A binder for this site has to handle two kinds of chemistry at once. The target, the protein component of ribonuclease P from Pseudomonadota, offers helices and loops on which hydrophobic side chains lie among charged and polar groups. An antibody Fv must cover the greasy parts without stranding the polar ones away from water.

Target sequence: MDRLRKRRDFLAAARARKRAEQGLVLQARERGDNAPPRIGFTVTRKVGCAVERNRAKRRLRAAAAEVLSLAAKDGYDYVLIGRQATLTRSWPDLLTDLSRALAAVHGKGERTGHPSRPKRSDSGKDRPHG

Starting design: VH: EVQLVQSGPELKKPGASVKVSCKASGYNFIGSLMNWVRQAPGQGLEWMGWIIVVLGKPTYADDFKGRFVFSLDTSVSTAYLQISSLKAEDTAVYYCERFEGPSNWGQGTLVTVSS VL: DIQVTQSPSSLSASVGDRVTITCITSTDILNNLNWYQQKPGKVPKLLISGASYLEPGVPSRFSGSGSGTDFTLTISSLQPEDVATYYCLQTVDAPLTFGQGTKVEIK

Predicted starting complex, target first:
């Protein structure tokens, strides 16, 4: 899966649809073309020191490989943003967070629908334990 | 009320196939991840893998790559475990487990493989 | 893969005793450890998540502690209904790994 590299593409994704979960934030931008999907990763100093940021980034890359590499849509740019909880969230919970975020940014549970603008309240209030 | 209701016990011969169902209710099935756990008679719990429901994407532990297949029918909120080319060592109770918030387990499905 | 070593494999104690079960992991898993109880003939039940979070409805005599590689489940005063096999599970990375179990009996 191709990587986002340009600052302008990260800025464009930041203005597009997003969903926050306990372990990450997903941004999804429709480009208006049919080119393959691209993915970017952002982990800021708010997450921790360099070692912690590198761990968070590795976990986000691995989660993206599990979830987005097969479900990412052509014509979309995605950005995964690390949070402090990215470091400590259990692996199944982190994958569930990304899966929920993906469903939200593409509409209610649909993976194959037409690109459209859902009118749902953005709520991450369902936080499982364990 | 969250419930996971599994299909009933199975008695099979070596070389046959079996499909265990796990019907979920009372929670957001689409936004969830379903674990599968095996317990051979008198033995401990063994993680088999999971399926990410929104993707229909399974992940298997190494010992369960090949003959074991996780699948879904999201229209009826049901997860499936299919085991092909059954061997005597596949005799076990197979559990489905919801892995979010309060953990919920199916009641287990005993699969007995006997010649 | 992360190895999880649970001890003891079995124990026998009197009602009212303090019971301690340990899990040691081959690598730092932070707090990503769950404890499960399986009573004879029953399905497993999650007692503790995140090393120390007591699940709703679980009696307060159960507690979990530890982080990193060393984890402990404690039953402060053993009751007859606590006869079960207890399992820990590391949840930091796939493949997920159960401990081999600790059978707890009365007497």
């Amino acid at each position: 899966m191709d990587r986002l590299r340009k600052r302008r593409d990260f800025l464009a994704a930041a203005r597009a649809r997003k969903r926050a979960e306990q372990g990450l934030v997903l941004q999804a931008r429709e480009r208006g073309d049919n080119a393959p999907p691209r993915i970017g990763f952002t982990v800021t100093r708010k997450v921790g020191c360099a070692v912690e940021r590198n761990r968070a980034k590795r976990r986000l890359r691995a989660a993206a490989a599990e979830v987005l590499s097969l479900a990412a849509k052509d014509g979309y740019d995605y950005v995964l943003i690390g949070r402090q909880a990215t470091l400590t969230r259990s692996w199944p919970d982190l994958l569930t967070d990304l899966s929920r975020a993906l469903a939200a940014v593409h509409g209610k549970g649909e993976r194959t629908g037409h690109p459209s603008r859902p009118k749902r309240s953005d709520s991450g209030k369902d936080r499982p334990h364990g | 009320e969250v419930q996971l209701v599994q299909s009933g016990p199975e008695l099979k011969k070596p070389g046959a196939s079996v499909k265990v169902s796990c019907k979920a209710s009372g929670y957001n099935f689409i936004g969830s991840l379903m674990n599968w756990v095996r317990q051979a008679p008198g033995q401990g719990l063994e993680w088999m893998g999971w399926i990410i429901v929104v993707l229909g994407k399974p992940t298997y532990a190494d010992d369960f790559k090949g003959r074991f297949v996780f699948s879904l029918d999201t229209s009826v909120s049901t997860a499936y475990l299919q085991i092909s080319s059954l061997k005597a060592e596949d005799t076990a109770v197979y559990y489905c487990e919801r892995f979010e918030g309060p953990s919920n387990w199916g009641q287990g499905t005993l699969v007995t493989v006997s010649s | 893969d992360i190895q999880v070593t649970q001890s003891p494999s079995s124990l026998s104690a009197s009602v009212g005793d303090r019971v301690t079960i340990t899990c040691i992991t081959s690598t730092d898993i932070l707090n990503n450890l769950n404890w499960y109880q399986q009573k004879p003939g029953k399905v497993p039940k999650l007692l503790i998540s995140g090393a120390s979070y007591l699940e709703p409805g679980v009696p307060s005599r159960f507690s979990g502690s530890g982080s990193g590689t060393d984890f402990t489940l404690t039953i402060s005063s053993l009751q007859p209904e606590d006869v079960a096999t207890y399992y820990c599970l590391q949840t930091v990375d796939a493949p997920l790994t159960f401990g081999q179990g600790t059978k707890v009996e009365i007497k």

HC and LC denote the antibody's heavy and light chains, each numbered sequentially. Every structure and outcome here is a computational prediction, judged at the interface rather than measured. Each variant is made from, and compared with, the best design so far, called the parent sequence.

## Variant 1: Two glutamines

Q: What follows from HC Gly31Gln + LC Asn32Gln, in CDR-H1 and CDR-L1?

A: The variant ranks worse. In the parent sequence, the HC Gly31 backbone hydrogen-bonds to target Arg100, while LC Asn32 bonds to the backbone of target Thr88 and Ser90. Glutamine keeps asparagine's amide but may overshoot those partners. With no reliable pose for the variant, either edit could be responsible.

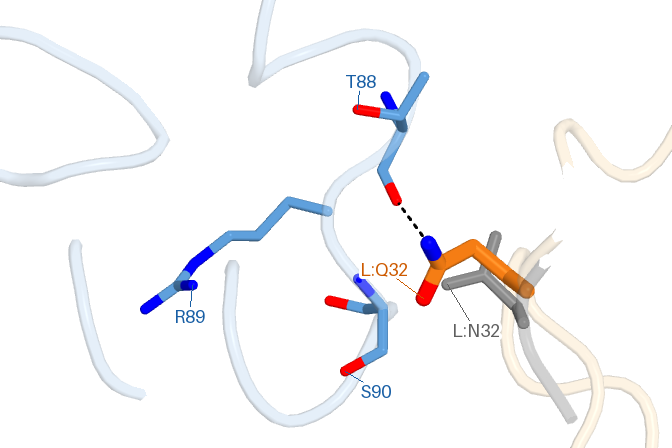
LC Asn32Gln near target Thr88, Arg89 and Ser90, with the old side chain gray, the new one orange and the target blue. In every panel, a dashed line is a polar contact in that particular model; the description keeps to bonds found in a majority of the models.

## Variant 2: CDR-H1 and CDR-L2

Q: How does HC Leu33Ile + LC Tyr53Asn fare?

A: It scores below the parent sequence. HC Leu33 originally rests on target Pro92, and LC Tyr53 on target His129. One edit moves a branch and the other removes an aromatic ring, so both could loosen packing, but the variant's placement is too uncertain to tell.

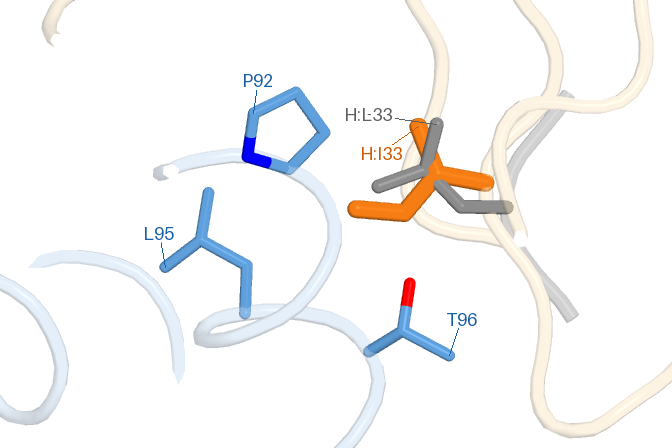
HC Leu33Ile with target Pro92, Leu95 and Thr96.

## Variant 3: Methionine in CDR-H3

Q: What does HC Phe99Met do?

A: Predicted affinity increases, and the edit is carried forward. Both side chains pack against target Pro92, though the pose shifts. Flexible methionine may fit around the proline more easily than a rigid phenyl ring.

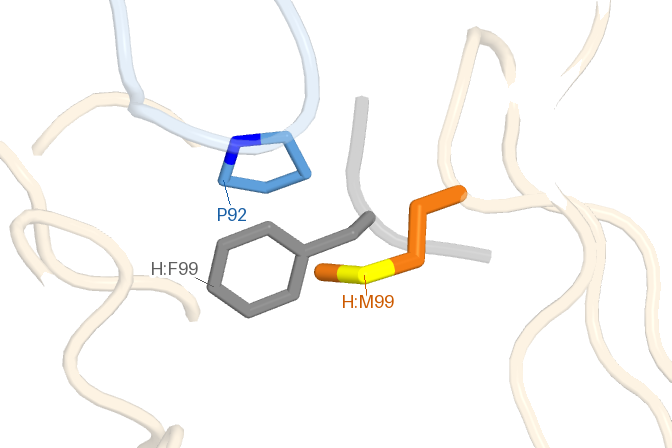
HC Phe99Met beside target Pro92.

## Variant 4: Valine in CDR-H2

Q: What is the effect of HC Ile52Val?

A: Computed binding goes down sharply. HC Ile52 only grazes target Glu66, Val67 and Ser99, yet shortening it by one carbon leaves no dependable pose. Such light contacts hardly explain the loss; isoleucine may also support the shape of its loop.

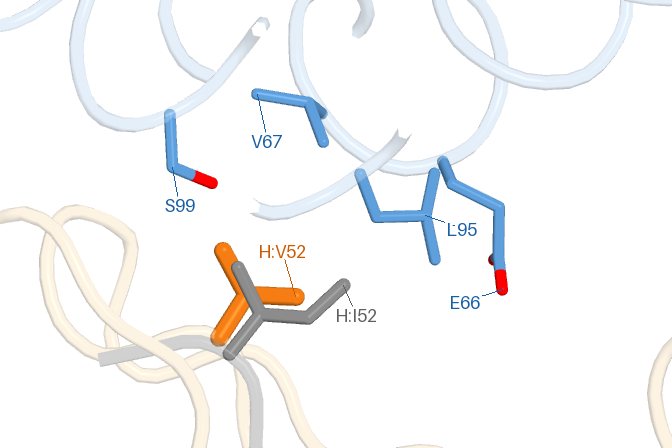
HC Ile52Val among target Glu66, Val67, Leu95 and Ser99.

## Variant 5: Asparagine in CDR-H1

Q: Where does HC Gly26Asn land?

A: It ranks about level, and the parent sequence stays. HC Gly26 brushes target His114, and asparagine finds no lasting partner. At the rim of the interface, an amide can probably just face water.

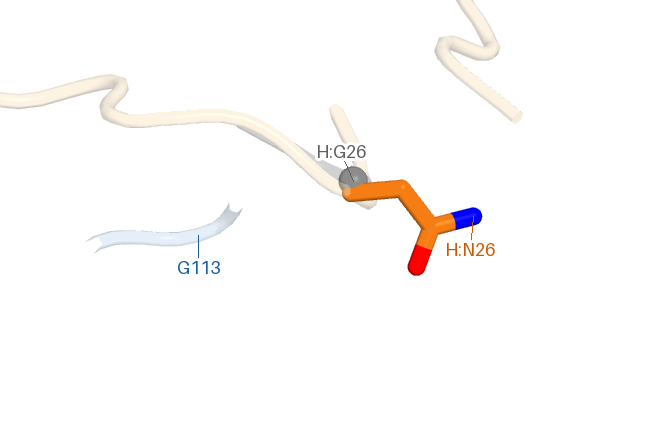
HC Gly26Asn near target Gly113.

## Variant 6: CDR-H1 and CDR-H2

Q: What happens with HC Tyr27Gly + HC Leu55Phe?

A: The predicted effect is strongly negative. HC Tyr27 has only a glancing contact with target His114, while HC Leu55 sits against target Val67 and Ala71. Glycine could slacken CDR-H1, or phenylalanine could crowd those small residues. No trustworthy pose emerges, and the two causes cannot be separated.

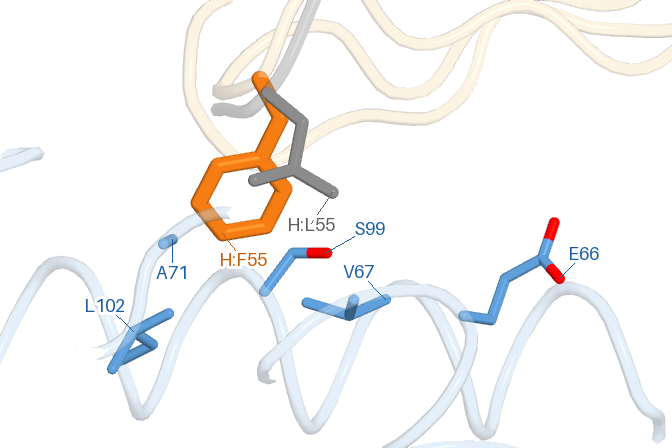
HC Leu55Phe with target Glu66, Val67, Ala71, Ser99 and Leu102.

## Variant 7: CDR-L1 and framework

Q: How does LC Asn31Ser + LC Ser49Arg compare?

A: It scores above the parent sequence, and both edits are kept. LC Asn31 skims target Thr88, whereas serine has no consistent contact. Framework position LC 49 has none as either serine or arginine. The contacts do not explain the gain, and neither edit can be credited alone.

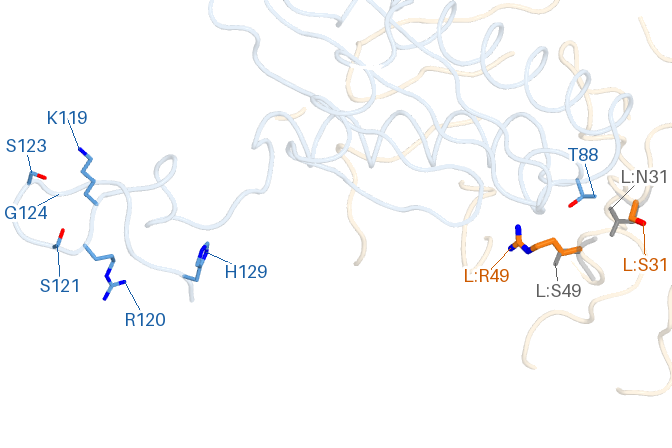
LC Asn31Ser + LC Ser49Arg with target Thr88, Lys119, Arg120, Ser121, Ser123, Gly124 and His129.

## Variant 8: CDR-H2 and CDR-L1

Q: What comes of HC Ile52Asn + LC Asn32Tyr?

A: The variant ranks far worse and cannot be placed with confidence. The HC edit puts a polar amide where isoleucine lightly touches target Val67 and Ser99. The LC edit swaps the amide that bonds to the backbone of target Thr88 and Ser90 for a bulky ring. Either mismatch might suffice.

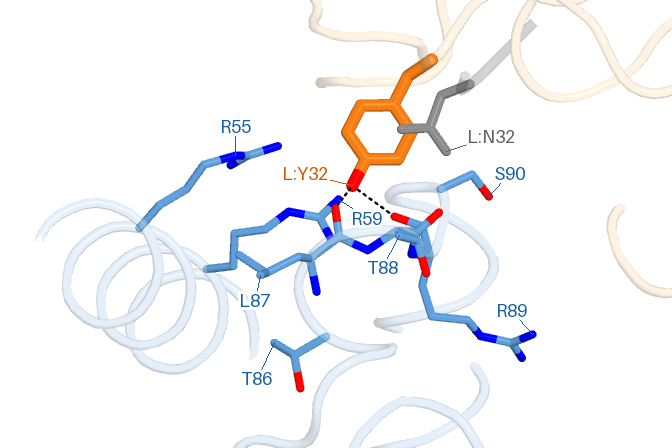
LC Asn32Tyr with target Arg55, Arg59 and Thr86 through Ser90.

## Variant 9: CDR-L1 and CDR-L3

Q: What about LC Asn32Thr + LC Thr91His?

A: Predicted affinity decreases steeply, with no reliable pose. LC Thr91 normally makes a backbone-to-backbone hydrogen bond with target Trp91 and packs against target Pro92, a close approach that histidine might obstruct. At LC 32, threonine may be too short to reproduce asparagine's bonds to the target backbone.

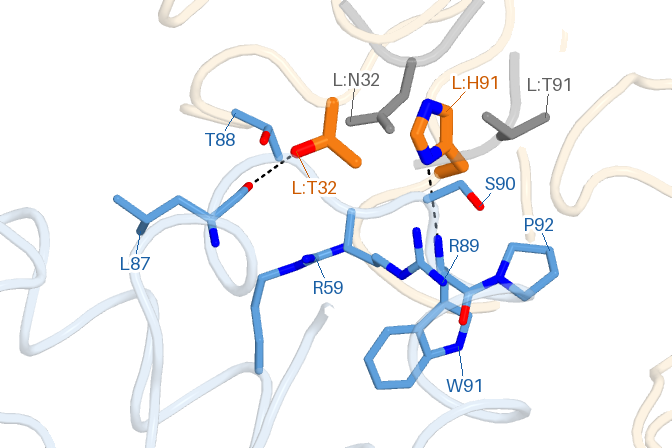
LC Asn32Thr + LC Thr91His with target Arg59 and Leu87 through Pro92.

## Variant 10: Isoleucine in CDR-H1

Q: What does HC Leu33Ile do by itself?

A: Computed binding goes down. Leucine packs on target Pro92, but isoleucine meets target Leu95 instead, and the pose moves. LC Asn32 also loses its packing on target Ser90, and LC Thr91 on target Pro92. These side chains are isomers, so branching next to the backbone seems enough to disturb both chains' fit.

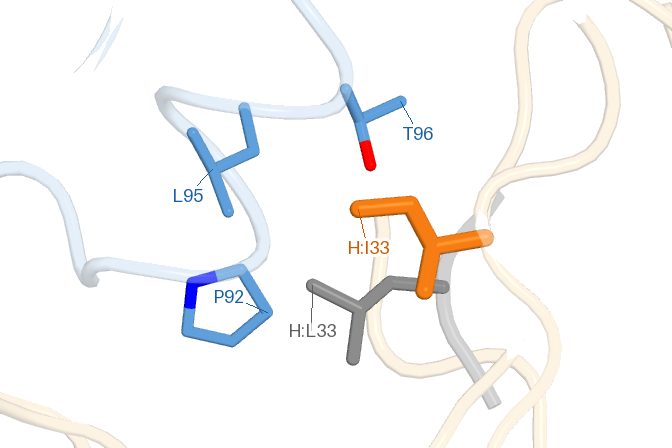
HC Leu33Ile beside target Pro92, Leu95 and Thr96.

## Variant 11: Arginine in CDR-L1

Q: How does LC Leu30Arg rank?

A: It scores about the same and is not adopted. LC Leu30 now lies against target Arg55, and arginine keeps that packing while bringing like charges together. Its long hydrocarbon stem may stand in for leucine, with water softening the repulsion.

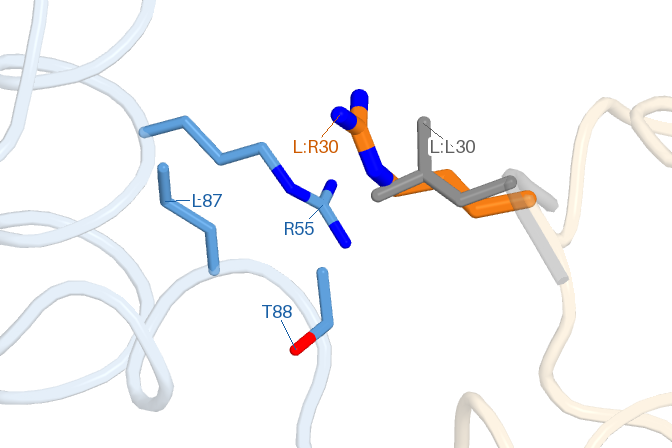
LC Leu30Arg with target Arg55, Leu87 and Thr88.

## Variant 12: Threonine and glycine

Q: What results from LC Asn32Thr + LC Leu96Gly?

A: This pair scores far below the parent sequence. LC Leu96, in CDR-L3, packs against target Pro92, and glycine has no side chain to offer it. The amide that bonds to target Thr88 and Ser90 is removed too. Both losses plausibly matter, though the pose is too uncertain to confirm either.

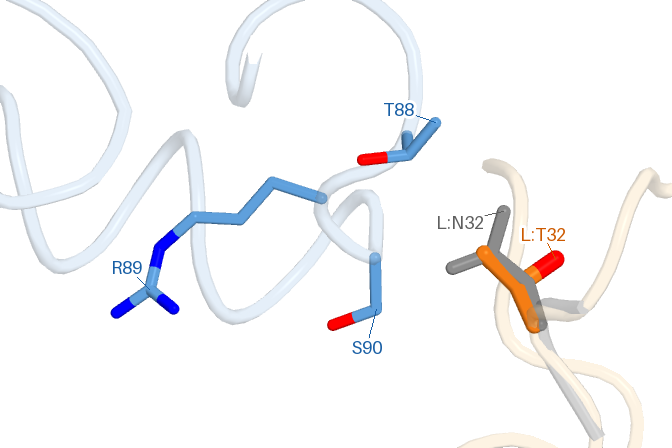
LC Asn32Thr near target Thr88, Arg89 and Ser90, with the variant laid onto the parent sequence's pose.

## Variant 13: Aspartate in CDR-L3

Q: What is the outcome of LC Val92Asp?

A: The predicted effect is neutral, so the parent sequence stands. Valine by now only brushes target Arg55, Arg59 and Trp91. Aspartate forms salt bridges with both arginines as the pose shifts. The cost of stripping water from these charges may cancel their attraction.

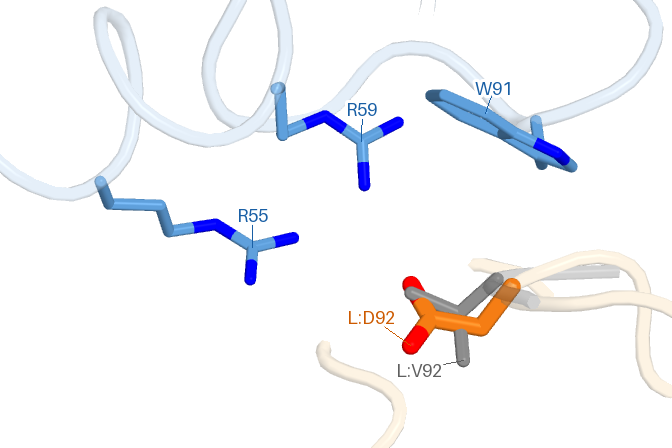
LC Val92Asp with target Arg55, Arg59 and Trp91.

## Variant 14: CDR-H1 and CDR-L3

Q: How does HC Leu33Tyr + LC Thr91Gly turn out?

A: It ranks much worse and yields no dependable pose. Both original side chains press against target Pro92. Tyrosine may be too large there, while glycine removes packing and may loosen the backbone that bonds to target Trp91. Their separate shares are unknown.

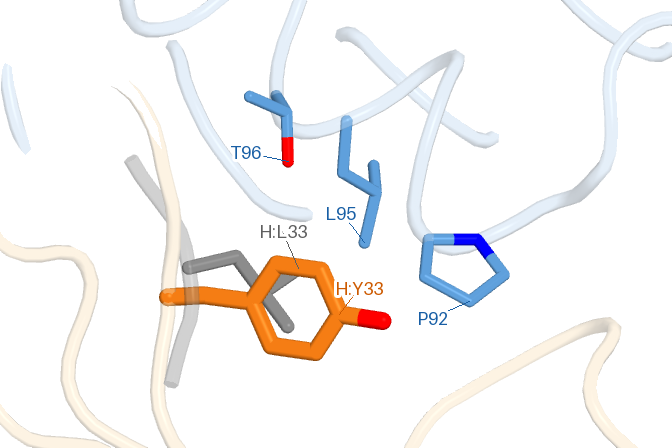
HC Leu33Tyr with target Pro92, Leu95 and Thr96.

## Variant 15: Alanine in CDR-H2

Q: What does HC Leu55Ala bring?

A: Predicted affinity increases greatly, and the edit is kept. Leucine contacts target Val67 and Ala71, and alanine only Val67. However, HC Ile52 now packs against target Glu66 and Val67. HC Lys57 gains packing on Glu66 while giving up its hydrogen bond to that residue's backbone. The smaller side chain probably lets the loop settle closer to the helix, which also fits the poor showing of the pair containing HC Leu55Phe.

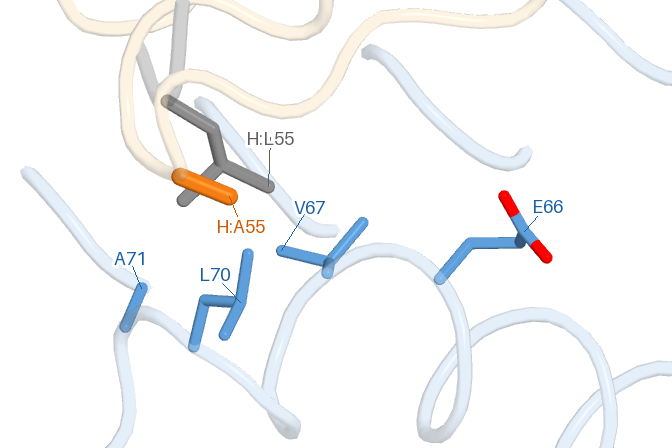
HC Leu55Ala with target Glu66, Val67, Leu70 and Ala71.

## The resulting design

The best design carries HC Leu55Ala + HC Phe99Met + LC Asn31Ser + LC Ser49Arg. It ranks far better than the start, and its interface is predicted with confidence.

Final design: VH: EVQLVQSGPELKKPGASVKVSCKASGYNFIGSLMNWVRQAPGQGLEWMGWIIVVAGKPTYADDFKGRFVFSLDTSVSTAYLQISSLKAEDTAVYYCERMEGPSNWGQGTLVTVSS VL: DIQVTQSPSSLSASVGDRVTITCITSTDILSNLNWYQQKPGKVPKLLIRGASYLEPGVPSRFSGSGSGTDFTLTISSLQPEDVATYYCLQTVDAPLTFGQGTKVEIK

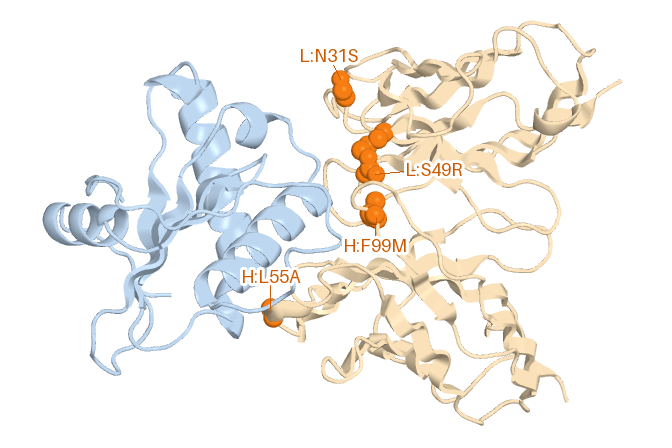
The final complex, with the target pale blue, the binder pale orange and side chains that differ from the start as orange spheres.

## What this target wants

The predictions favor a close-fitting hydrophobic cluster around target Trp91, Pro92 and Leu95, built from HC Leu33, HC Trp50, HC Met99, LC Thr91 and LC Leu96. Shape matters: leucine outranks isoleucine at HC 33, and methionine outranks phenylalanine at HC 99. Against target Glu66 and Val67, they favor isoleucine at HC 52 alongside a small side chain at HC 55.

The modelled polar anchors are the hydrogen bonds from LC Asn32 and LC Thr91 to the target backbone, and salt bridges from HC Lys57 to target Glu66 and HC Glu100 to target Arg100. Those salt bridges are never edited, and the two LC positions change only in paired edits, so their individual worth is inferred.

The predictions argue against shortening HC Ile52 and, less directly, against replacing LC Asn32 or putting large rings or glycine around target Pro92. Added charge near target Arg55 and Arg59 brings no computed gain, even when it forms salt bridges.